# Fitting a nanobody to a charged helical face of ribonuclease VapC

Arginine is an awkward residue to bind: its tip calls for a carboxylate or other hydrogen-bond acceptor, while its long stem invites nonpolar packing. This largely helical site on ribonuclease VapC from Actinomycetes mixed arginines with acidic residues and a few hydrophobic side chains, so a binder had to negotiate both charge and shape. All structures and outcomes described here are computational predictions, not measurements, and only experiments could confirm them.

Target sequence: MIIADTNVVSELMRREPDGAVVAWSEALARHEVGITAITVEEIERGIGRLPQGHRRDDLARRWQSIIDHHADGVLPYDESAARATARLLVKAEAAGRTISLADAEIAGICLALASDLATRNVKDFRDIEGLTVIDPWLT

Starting nanobody: QVQLVESGGGLVQPGGRLRLSCAASGFSFFFGIMQWYRQSPGTERELVAAIISKNGRTDYGDSVKGRFTISRDNAKTTVYLEMNSLKPEDTATYYCSALILGRDYWGRGTQVTVSS

Modelled complex:
């Protein structure tokens, strides 16, 4: 399974998403891609911050079409994910690296599920032990 | 591949009725959001109605609320737009749209003209 980071999901929600990201997503079977609860919070918070209007409503419908498609549900931030997140944060701090809590939590879910991460921000994740990172913007 | 084919457009007098149909294929009709948009010359496309295929919830543009009804027939994989109390300002090309995994797919459109 491949877990899509918030920036990958956000790109697919654009009216004119990057062609490489679209091709990448179309090459995968639908059950092979997961979305985390962390991404749900981030996207819904981002939509909720937009002024009322047609753009906000359009993004909300696009988001609904993505979340409804996940028959197995959203991937939770559970105890296994939390333990993995704590370990990677301690390692990042010891190495003098900054990673946001949201990114660390997404990575922790990936590690707990032995799953790869798709993201634009490869540099933010590349040094996390045991995590394979995929950049959908590149072929 | 996703295909959306509209039908049922035409010329109608003010106060009249029309029923548009959109036959859908090439995707799981249970998943996605089916929509009707319209566009008059010189304007941007505007949302007319949407129906979430999974749970049947509907949404309507303010100018058509109470007059238009979106519905679906899962067995025929078809979405309908029942248009009542038509006004000259409803004159437009009406497009069927599917939102699938955040992306739009469009039909070719059908013309509705409301004129005396």
């Amino acid at each position: 399974m491949i877990i899509a980071d918030t920036n990958v999901v956000s790109e697919l929600m654009r009216r004119e998403p990057d062609g490489a990201v679209v091709a990448w997503s179309e090459a995968l079977a639908r059950h092979e891609v997961g979305i985390t609860a962390i991404t749900v919070e981030e996207i819904e918070r981002g939509i909720g911050r937009l002024p009322q209007g047609h753009r906000r409503d359009d993004l909300a419908r696009r988001w609904q079409s993505i979340i409804d498609h996940h028959a197995d549900g959203v991937l939770p931030y559970d105890e296994s994910a939390a333990r993995a997140t704590a370990r990677l944060l301690v390692k990042a701090e010891a190495a003098g690296r900054t990673i946001s809590l949201a990114d660390a939590e997404i990575a922790g879910i990936c590690l707990a599920l032995a799953s790869d991460l798709a993201t634009r921000n490869v540099k933010d994740f590349r040094d996390i032990e045991g995590l394979t990172v995929i950049d959908p913007w590149l072929t | 591949q996703v295909q959306l084919v509209e039908s049922g457009g035409g010329l109608v007098q003010p106060g009249g009725r029309l029923r548009l149909s959109c036959a859908a294929s090439g995707f799981s009709f249970f998943f996605g959001i089916m929509q009707w948009y319209r566009q008059s010359p010189g304007t941007e496309r505007e949302l007319v109605a949407a129906i979430i295929s999974k749970n049947g919830r509907t949404d309507y543009g303010d100018s058509v609320k109470g007059r238009f009804t979106i519905s679906r027939d899962n067995a025929k994989t078809t979405v309908y737009l029942e248009m009542n109390s038509l006004k000259p300002e409803d004159t437009a090309t009406y497009y069927c749209s599917a939102l699938i995994l955040g992306r739009d797919y469009w039909g070719r459109g059908t013309q509705v003209t409301v004129s005396s």

Numbering runs sequentially along each chain, not by an antibody scheme. Each trial made substitutions in the reference, the best nanobody up to that point.

## Trial 1: F31S/G102K/R103K

In the binder, Phe31 of CDR1 lay against the target's His69. In CDR3, the Gly102 backbone hydrogen-bonded to target Arg62 and Ser65, while Arg103 touched Val22 and paired with Glu26 of the target. The triple substitution was far inferior by the score. No reliable binding arrangement emerged, and the damage could not be assigned to any one change.

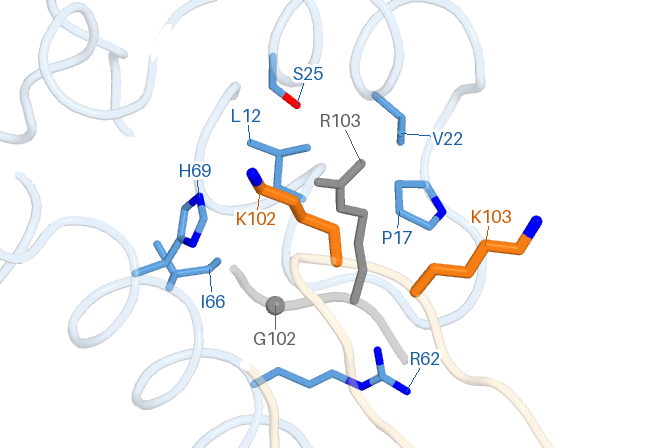
G102K and R103K near target Val22, Arg62 and Ile66, with old side chains gray, new ones orange and target residues blue. These views use one predicted model apiece and draw its polar contacts as dashes; only those that persist from model to model count as bonds in the text.

## Trial 2: D104E

Asp104 in CDR3 formed a salt bridge with the target's Arg62. Lengthening it to glutamate proved far inferior by the score and left the nanobody's placement uncertain. Since the charge was unchanged, the carboxylate's reach probably mattered.

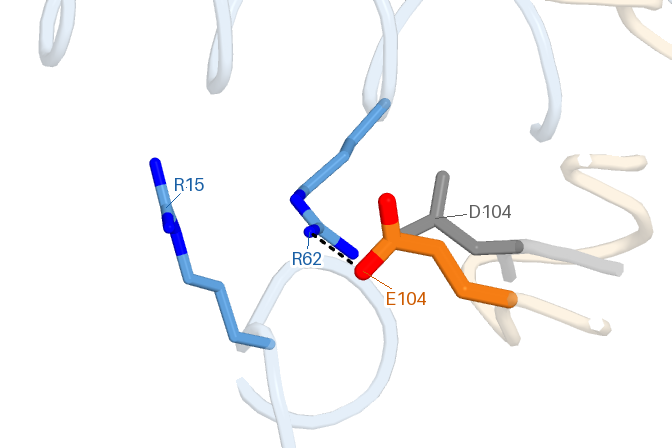
D104E with target Arg15 and Arg62.

## Trial 3: I33V

Ile33 in CDR1 rested on target Arg61, Gln64 and Ser65. Valine was superior by the score and entered the reference. It kept Arg61 and Ser65 but no longer reached Gln64. Binder Phe31 gained contact with target Asp68, and framework Tyr37 lost its hydrogen bond to Arg61. The smaller side chain may have let CDR1 settle differently against the helix.

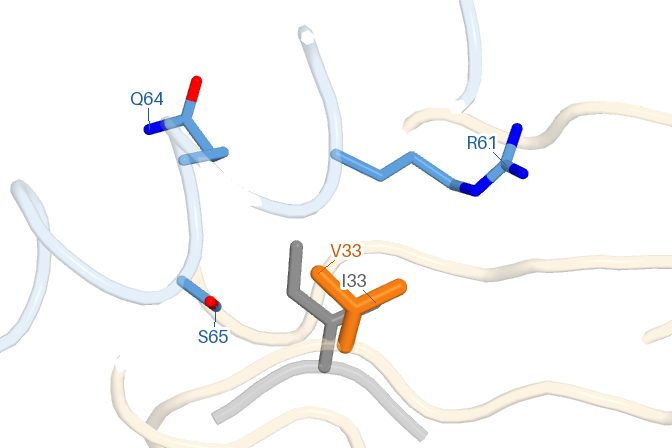
I33V with target Arg61, Gln64 and Ser65.

## Trial 4: F31Y/V33I/D104E

Binder Phe31 now touched target Asp68 and His69, Val33 lay on Arg61 and Ser65, and Asp104 paired with Arg62. By the score, changing all three was far inferior. The complex had no dependable geometry. D104E had done the same alone, making it the likeliest cause and leaving tyrosine's effect unknown.

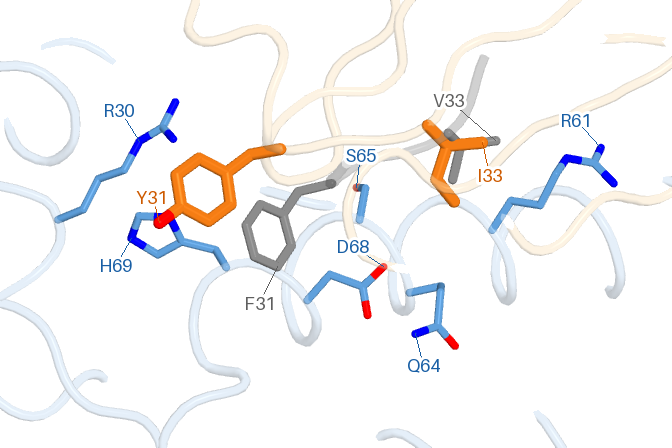
V33I and F31Y with target Arg61, Gln64, Ser65, Asp68 and His69.

## Trial 5: G102A

Binder Gly102 engaged target Arg62 and Ser65 through its backbone alone. Adding a methyl group gave a design superior by the score, which became the reference. Alanine preserved the hydrogen bonds and added packing against the target's Met13, Arg62 and Ile66, apparently filling a small nonpolar space without displacing the loop.

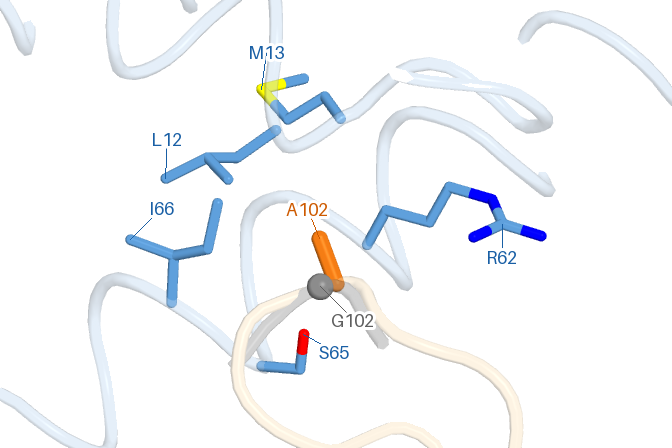
G102A with target Met13, Arg62, Ser65 and Ile66.

## Trial 6: I52E

Ile52 in CDR2 leaned on target Gln64. With glutamate there, the design was inferior by the score. Glu52 still touched Gln64 but gained no hydrogen bond, and binder Asp59 came close to target Asp57. An uncompensated charge and the nearby repulsion could both have contributed.

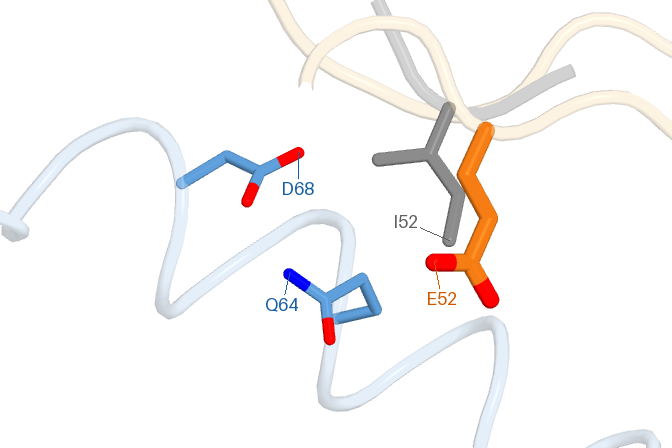
I52E with target Gln64 and Asp68.

## Trial 7: A102S

Binder Ala102 contacted target Met13, Arg62 and Ile66 and made backbone hydrogen bonds to Arg62 and Ser65. The score rated serine inferior. Ser102 gave up those interactions and touched target Leu12, while the backbones of binder Leu99 and Leu101 bonded to Ser65. A hydroxyl seemed poorly suited to the nonpolar space, shifting the loop.

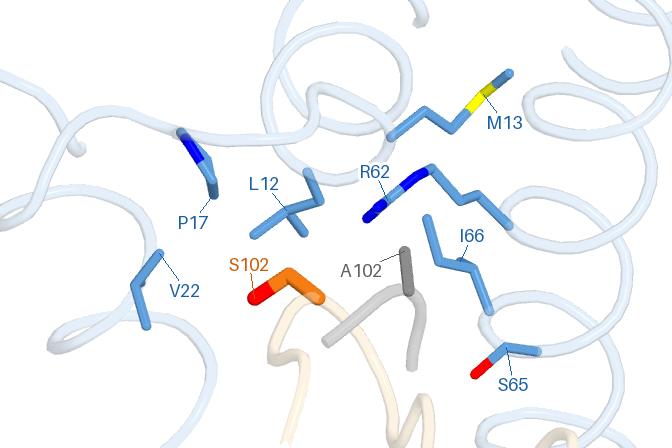
A102S with target Leu12, Met13, Arg62, Ser65 and Ile66.

## Trial 8: F31M/L99I/A102S

Binder Phe31 covered target Asp68 and His69, Leu99 in CDR3 lay across Arg61 and Arg62, and Ala102 sat by Met13, Arg62 and Ile66. This combination came out far inferior by the score. Met31 retained only His69, Ile99 traded Arg61 for packing and a backbone hydrogen bond at Ser65, and Ser102 again moved to target Leu12. Binder Asp104 gained a salt bridge to target Arg15, but the other substitutions apparently compounded serine's cost.

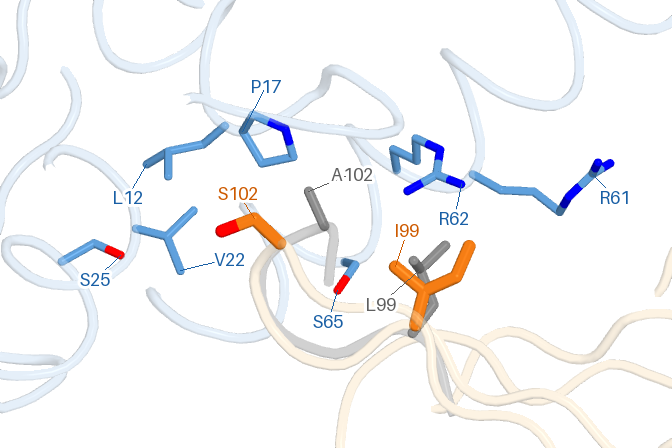
A102S and L99I with target Leu12, Arg61, Arg62 and Ser65.

## Trial 9: G32M/I52L/L99I

Gly32 in CDR1 only grazed target His69, while binder Ile52 touched Gln64 and Leu99 spanned Arg61 and Arg62. The variant was inferior by the score. Met32 found no lasting partner, Leu52 added Arg61, and Ile99 again lacked Arg61. Branching nearer the backbone may have suited position 99 poorly, although this was never tested alone.

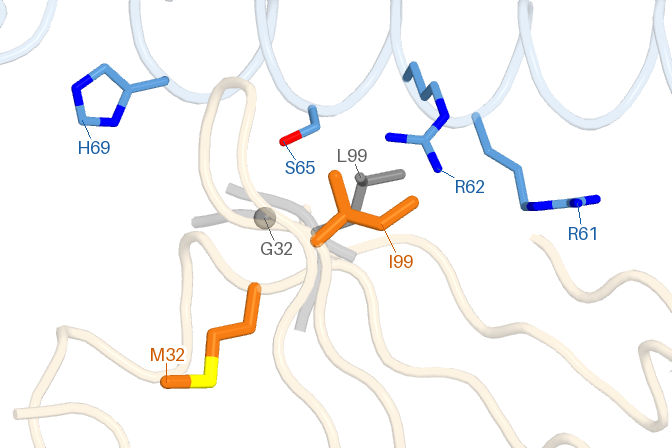
L99I and G32M with target Arg61, Arg62, Ser65 and His69.

## Trial 10: S53V/L101A

Ser53 in CDR2 had no consistent contact with the target, and Leu101 in CDR3 touched its His69. Superior by the score, this pair was carried forward. Val53 also stayed clear of the target, and Ala101 still reached His69. Leucine's bulk seemed dispensable, but the contacts did not explain the gain.

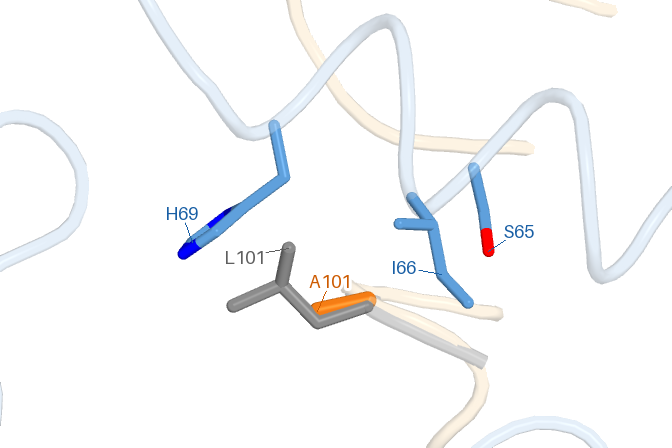
L101A with target Ser65, Ile66 and His69.

## Trial 11: V33I/A102G

Binder Val33 lay on target Arg61 and Ser65, and Ala102 touched Ile66 alongside its backbone hydrogen bonds. Restoring both starting residues was inferior by the score. Ile33 exchanged Arg61 for Gln64, Gly102 kept the bonds but lost Ile66, and binder Lys54 left target Asp68. Any of these packing losses might have been responsible.

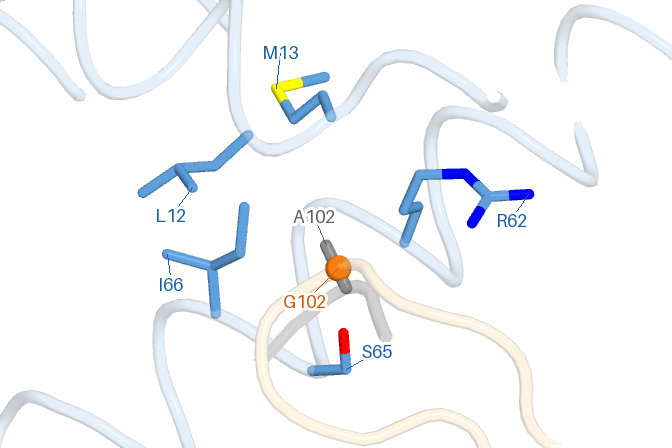
A102G with target Arg62, Ser65 and Ile66.

## Trial 12: F31H/R103W

In this reference, binder Phe31 rested on target Arg30 and Asp68, and Arg103 on the loop residue Pro17. The score placed the variant as inferior. His31 kept only Asp68, and Trp103 moved to target Val22. Weaker packing in CDR1 or the loss of a flexible cation in CDR3 could have accounted for it.

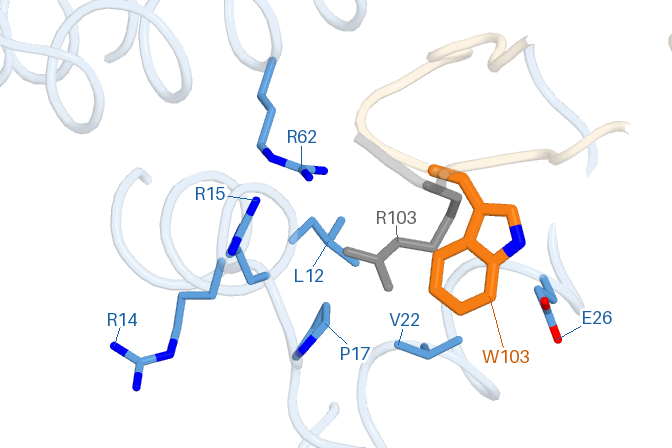
R103W with target Pro17, Val22 and Glu26.

## Trial 13: A102G

Binder Ala102 packed against target Ile66 and bonded through its backbone to Arg62 and Ser65. Glycine alone was about equal by the score, so alanine stayed. The hydrogen bonds survived and the Ile66 contact went. The methyl evidently mattered less here than in trial 5, which suggested that V33I, alone or together with glycine, caused the decline in trial 11.

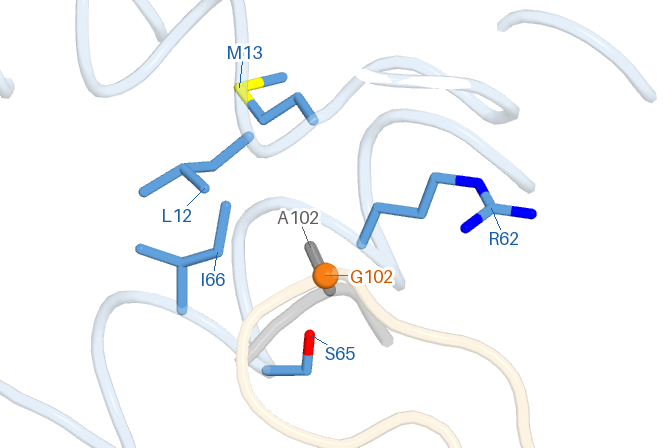
A102G with target Met13, Arg62, Ser65 and Ile66.

## Trial 14: V33I/I52E/D59E

Binder Val33 touched target Arg61 and Ser65, Ile52 touched Gln64, and Asp59 in CDR2 formed a salt bridge with Arg61. Together the substitutions were superior by the score and became the reference.

Ile33 spanned Arg61, Gln64 and Ser65. Glu52 now hydrogen-bonded to Gln64 and packed against both it and target Asp68, despite the latter's like charge, while binder Lys54 lost Asp68. Glu59 kept the salt bridge, though it lay near target Asp57. V33I and I52E had each featured in inferior designs, so their value apparently depended on their neighbours. The longer Glu59 may have allowed a better fit, but its contribution was not isolated.

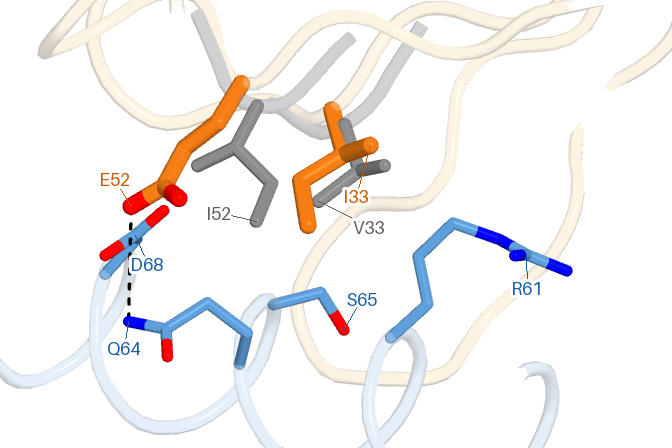
V33I and I52E with target Arg61, Gln64, Ser65 and Asp68.

## Trial 15: Y105A

Tyr105 in CDR3 merely brushed target Glu26. Truncation to alanine was far inferior by the score. Ala105 made no persistent contact, and the interface shifted: binder Ala102 lost its hydrogen bond to target Arg62, Ile33 left Arg61, and the backbones of Leu99 and Ala101 bonded to Ser65. The ring had probably supported the loop's shape.

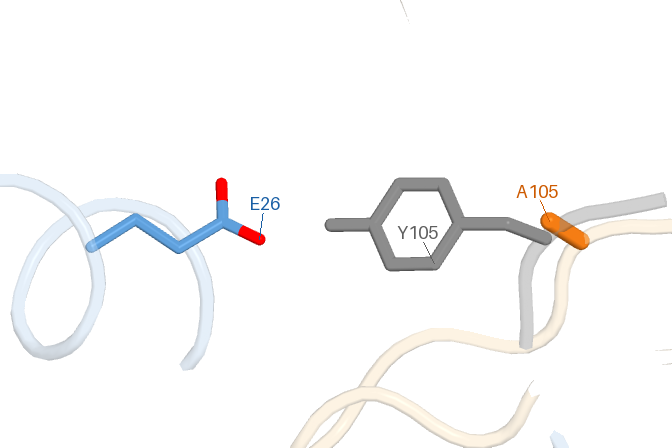
Y105A with target Glu26.

## Trial 16: F30K/A102G/D104E

Phe30 in CDR1 had no stable target contact. Binder Ala102 bonded to target Arg62 and Ser65 and packed on Arg62 and Ile66, while Asp104 paired with Arg62. The result was inferior by the score. Lys30 found no partner, and Gly102 kept only its backbone bonds. Glu104 bridged target Arg15 and Arg62 but approached the target's Asp58, and binder Glu52 lost its packing. Glutamate could thus be accommodated here, though repulsion and lost packing may have outweighed the added salt bridge.

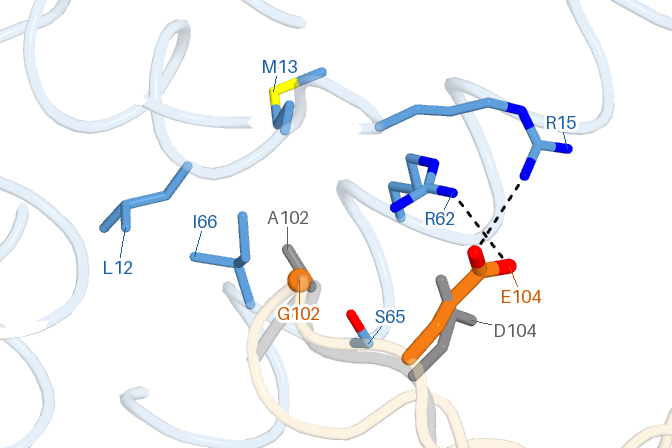
A102G and D104E with target Arg15, Arg62, Ser65 and Ile66.

## Trial 17: E52R/A101L/R103K

Binder Glu52 hydrogen-bonded to target Gln64 beside Asp68, Ala101 touched His69, and Arg103 lay on Pro17. By the score, the replacements were inferior. Arg52 formed a salt bridge with Asp68 and Lys103 with target Glu26, while Leu101 kept His69. However, the Gln64 hydrogen bond and Pro17 contact disappeared, and binder Phe31 shifted from target Arg30 toward His69. Exposed ion pairs pay heavily for shedding water and may not have covered those losses.

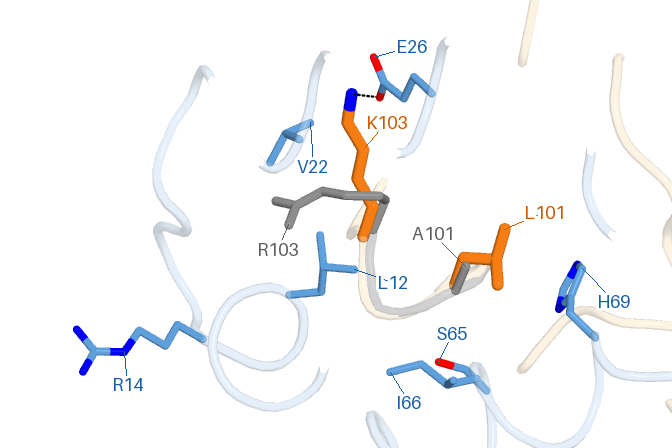
R103K and A101L with target Val22, Glu26 and His69.

## Trial 18: A101P

Binder Ala101 touched target His69, just before the hydrogen-bonding backbone of Ala102. Proline was far inferior by the score. It packed against target Ile66 as well as His69, but Ala102 lost its bonds to Arg62 and Ser65. The ring probably constrained the loop into an unsuitable conformation.

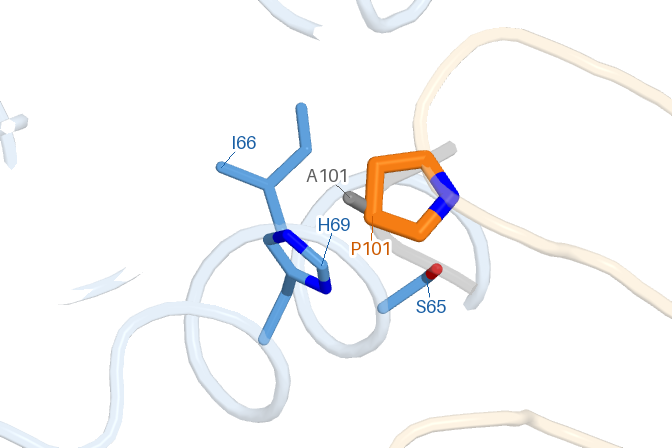
A101P with target Ser65, Ile66 and His69.

## What the target wants from a binder

The best design came from trial 14 and differed from the start by I52E/S53V/D59E/L101A/G102A. It was far superior to the start by the score, with a confidently predicted interface.

Final nanobody: QVQLVESGGGLVQPGGRLRLSCAASGFSFFFGIMQWYRQSPGTERELVAAIEVKNGRTEYGDSVKGRFTISRDNAKTTVYLEMNSLKPEDTATYYCSALIAARDYWGRGTQVTVSS

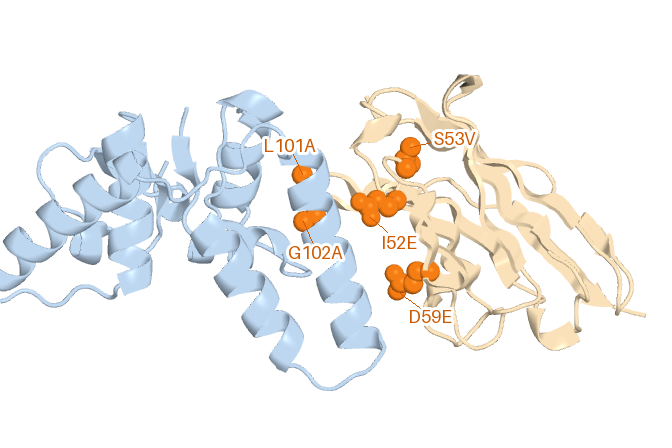
The final complex, with the target pale blue, the binder pale orange and side chains that differ from the start as orange spheres.

The predictions favored a binder built around the target's Arg61, Arg62 and Ser65. Binder Glu59 and Gln35 met Arg61 with a salt bridge and a hydrogen bond, while Ile33, framework Leu47 and Leu99 supplied nonpolar packing. Arg62 was best served by the short carboxylate of Asp104. Binder position 102 needed a small residue, alanine or in one setting glycine, with its backbone bonded to Arg62 and Ser65.

Around this core, the predictions favored retaining binder Phe31 against target Arg30 and Asp68, Ala101 against His69, Arg103 against Pro17, and Tyr105 as a likely loop support. Binder Glu52, bonded to target Gln64, was favored only in company with Ile33 and Glu59, and the choice between valine and isoleucine at 33 also depended on context.

They disfavored serine at binder position 102, proline at 101, glutamate at 104 and alanine at 105. Extra salt bridges repeatedly failed to rescue designs that lost existing packing or the CDR3 backbone hydrogen bonds.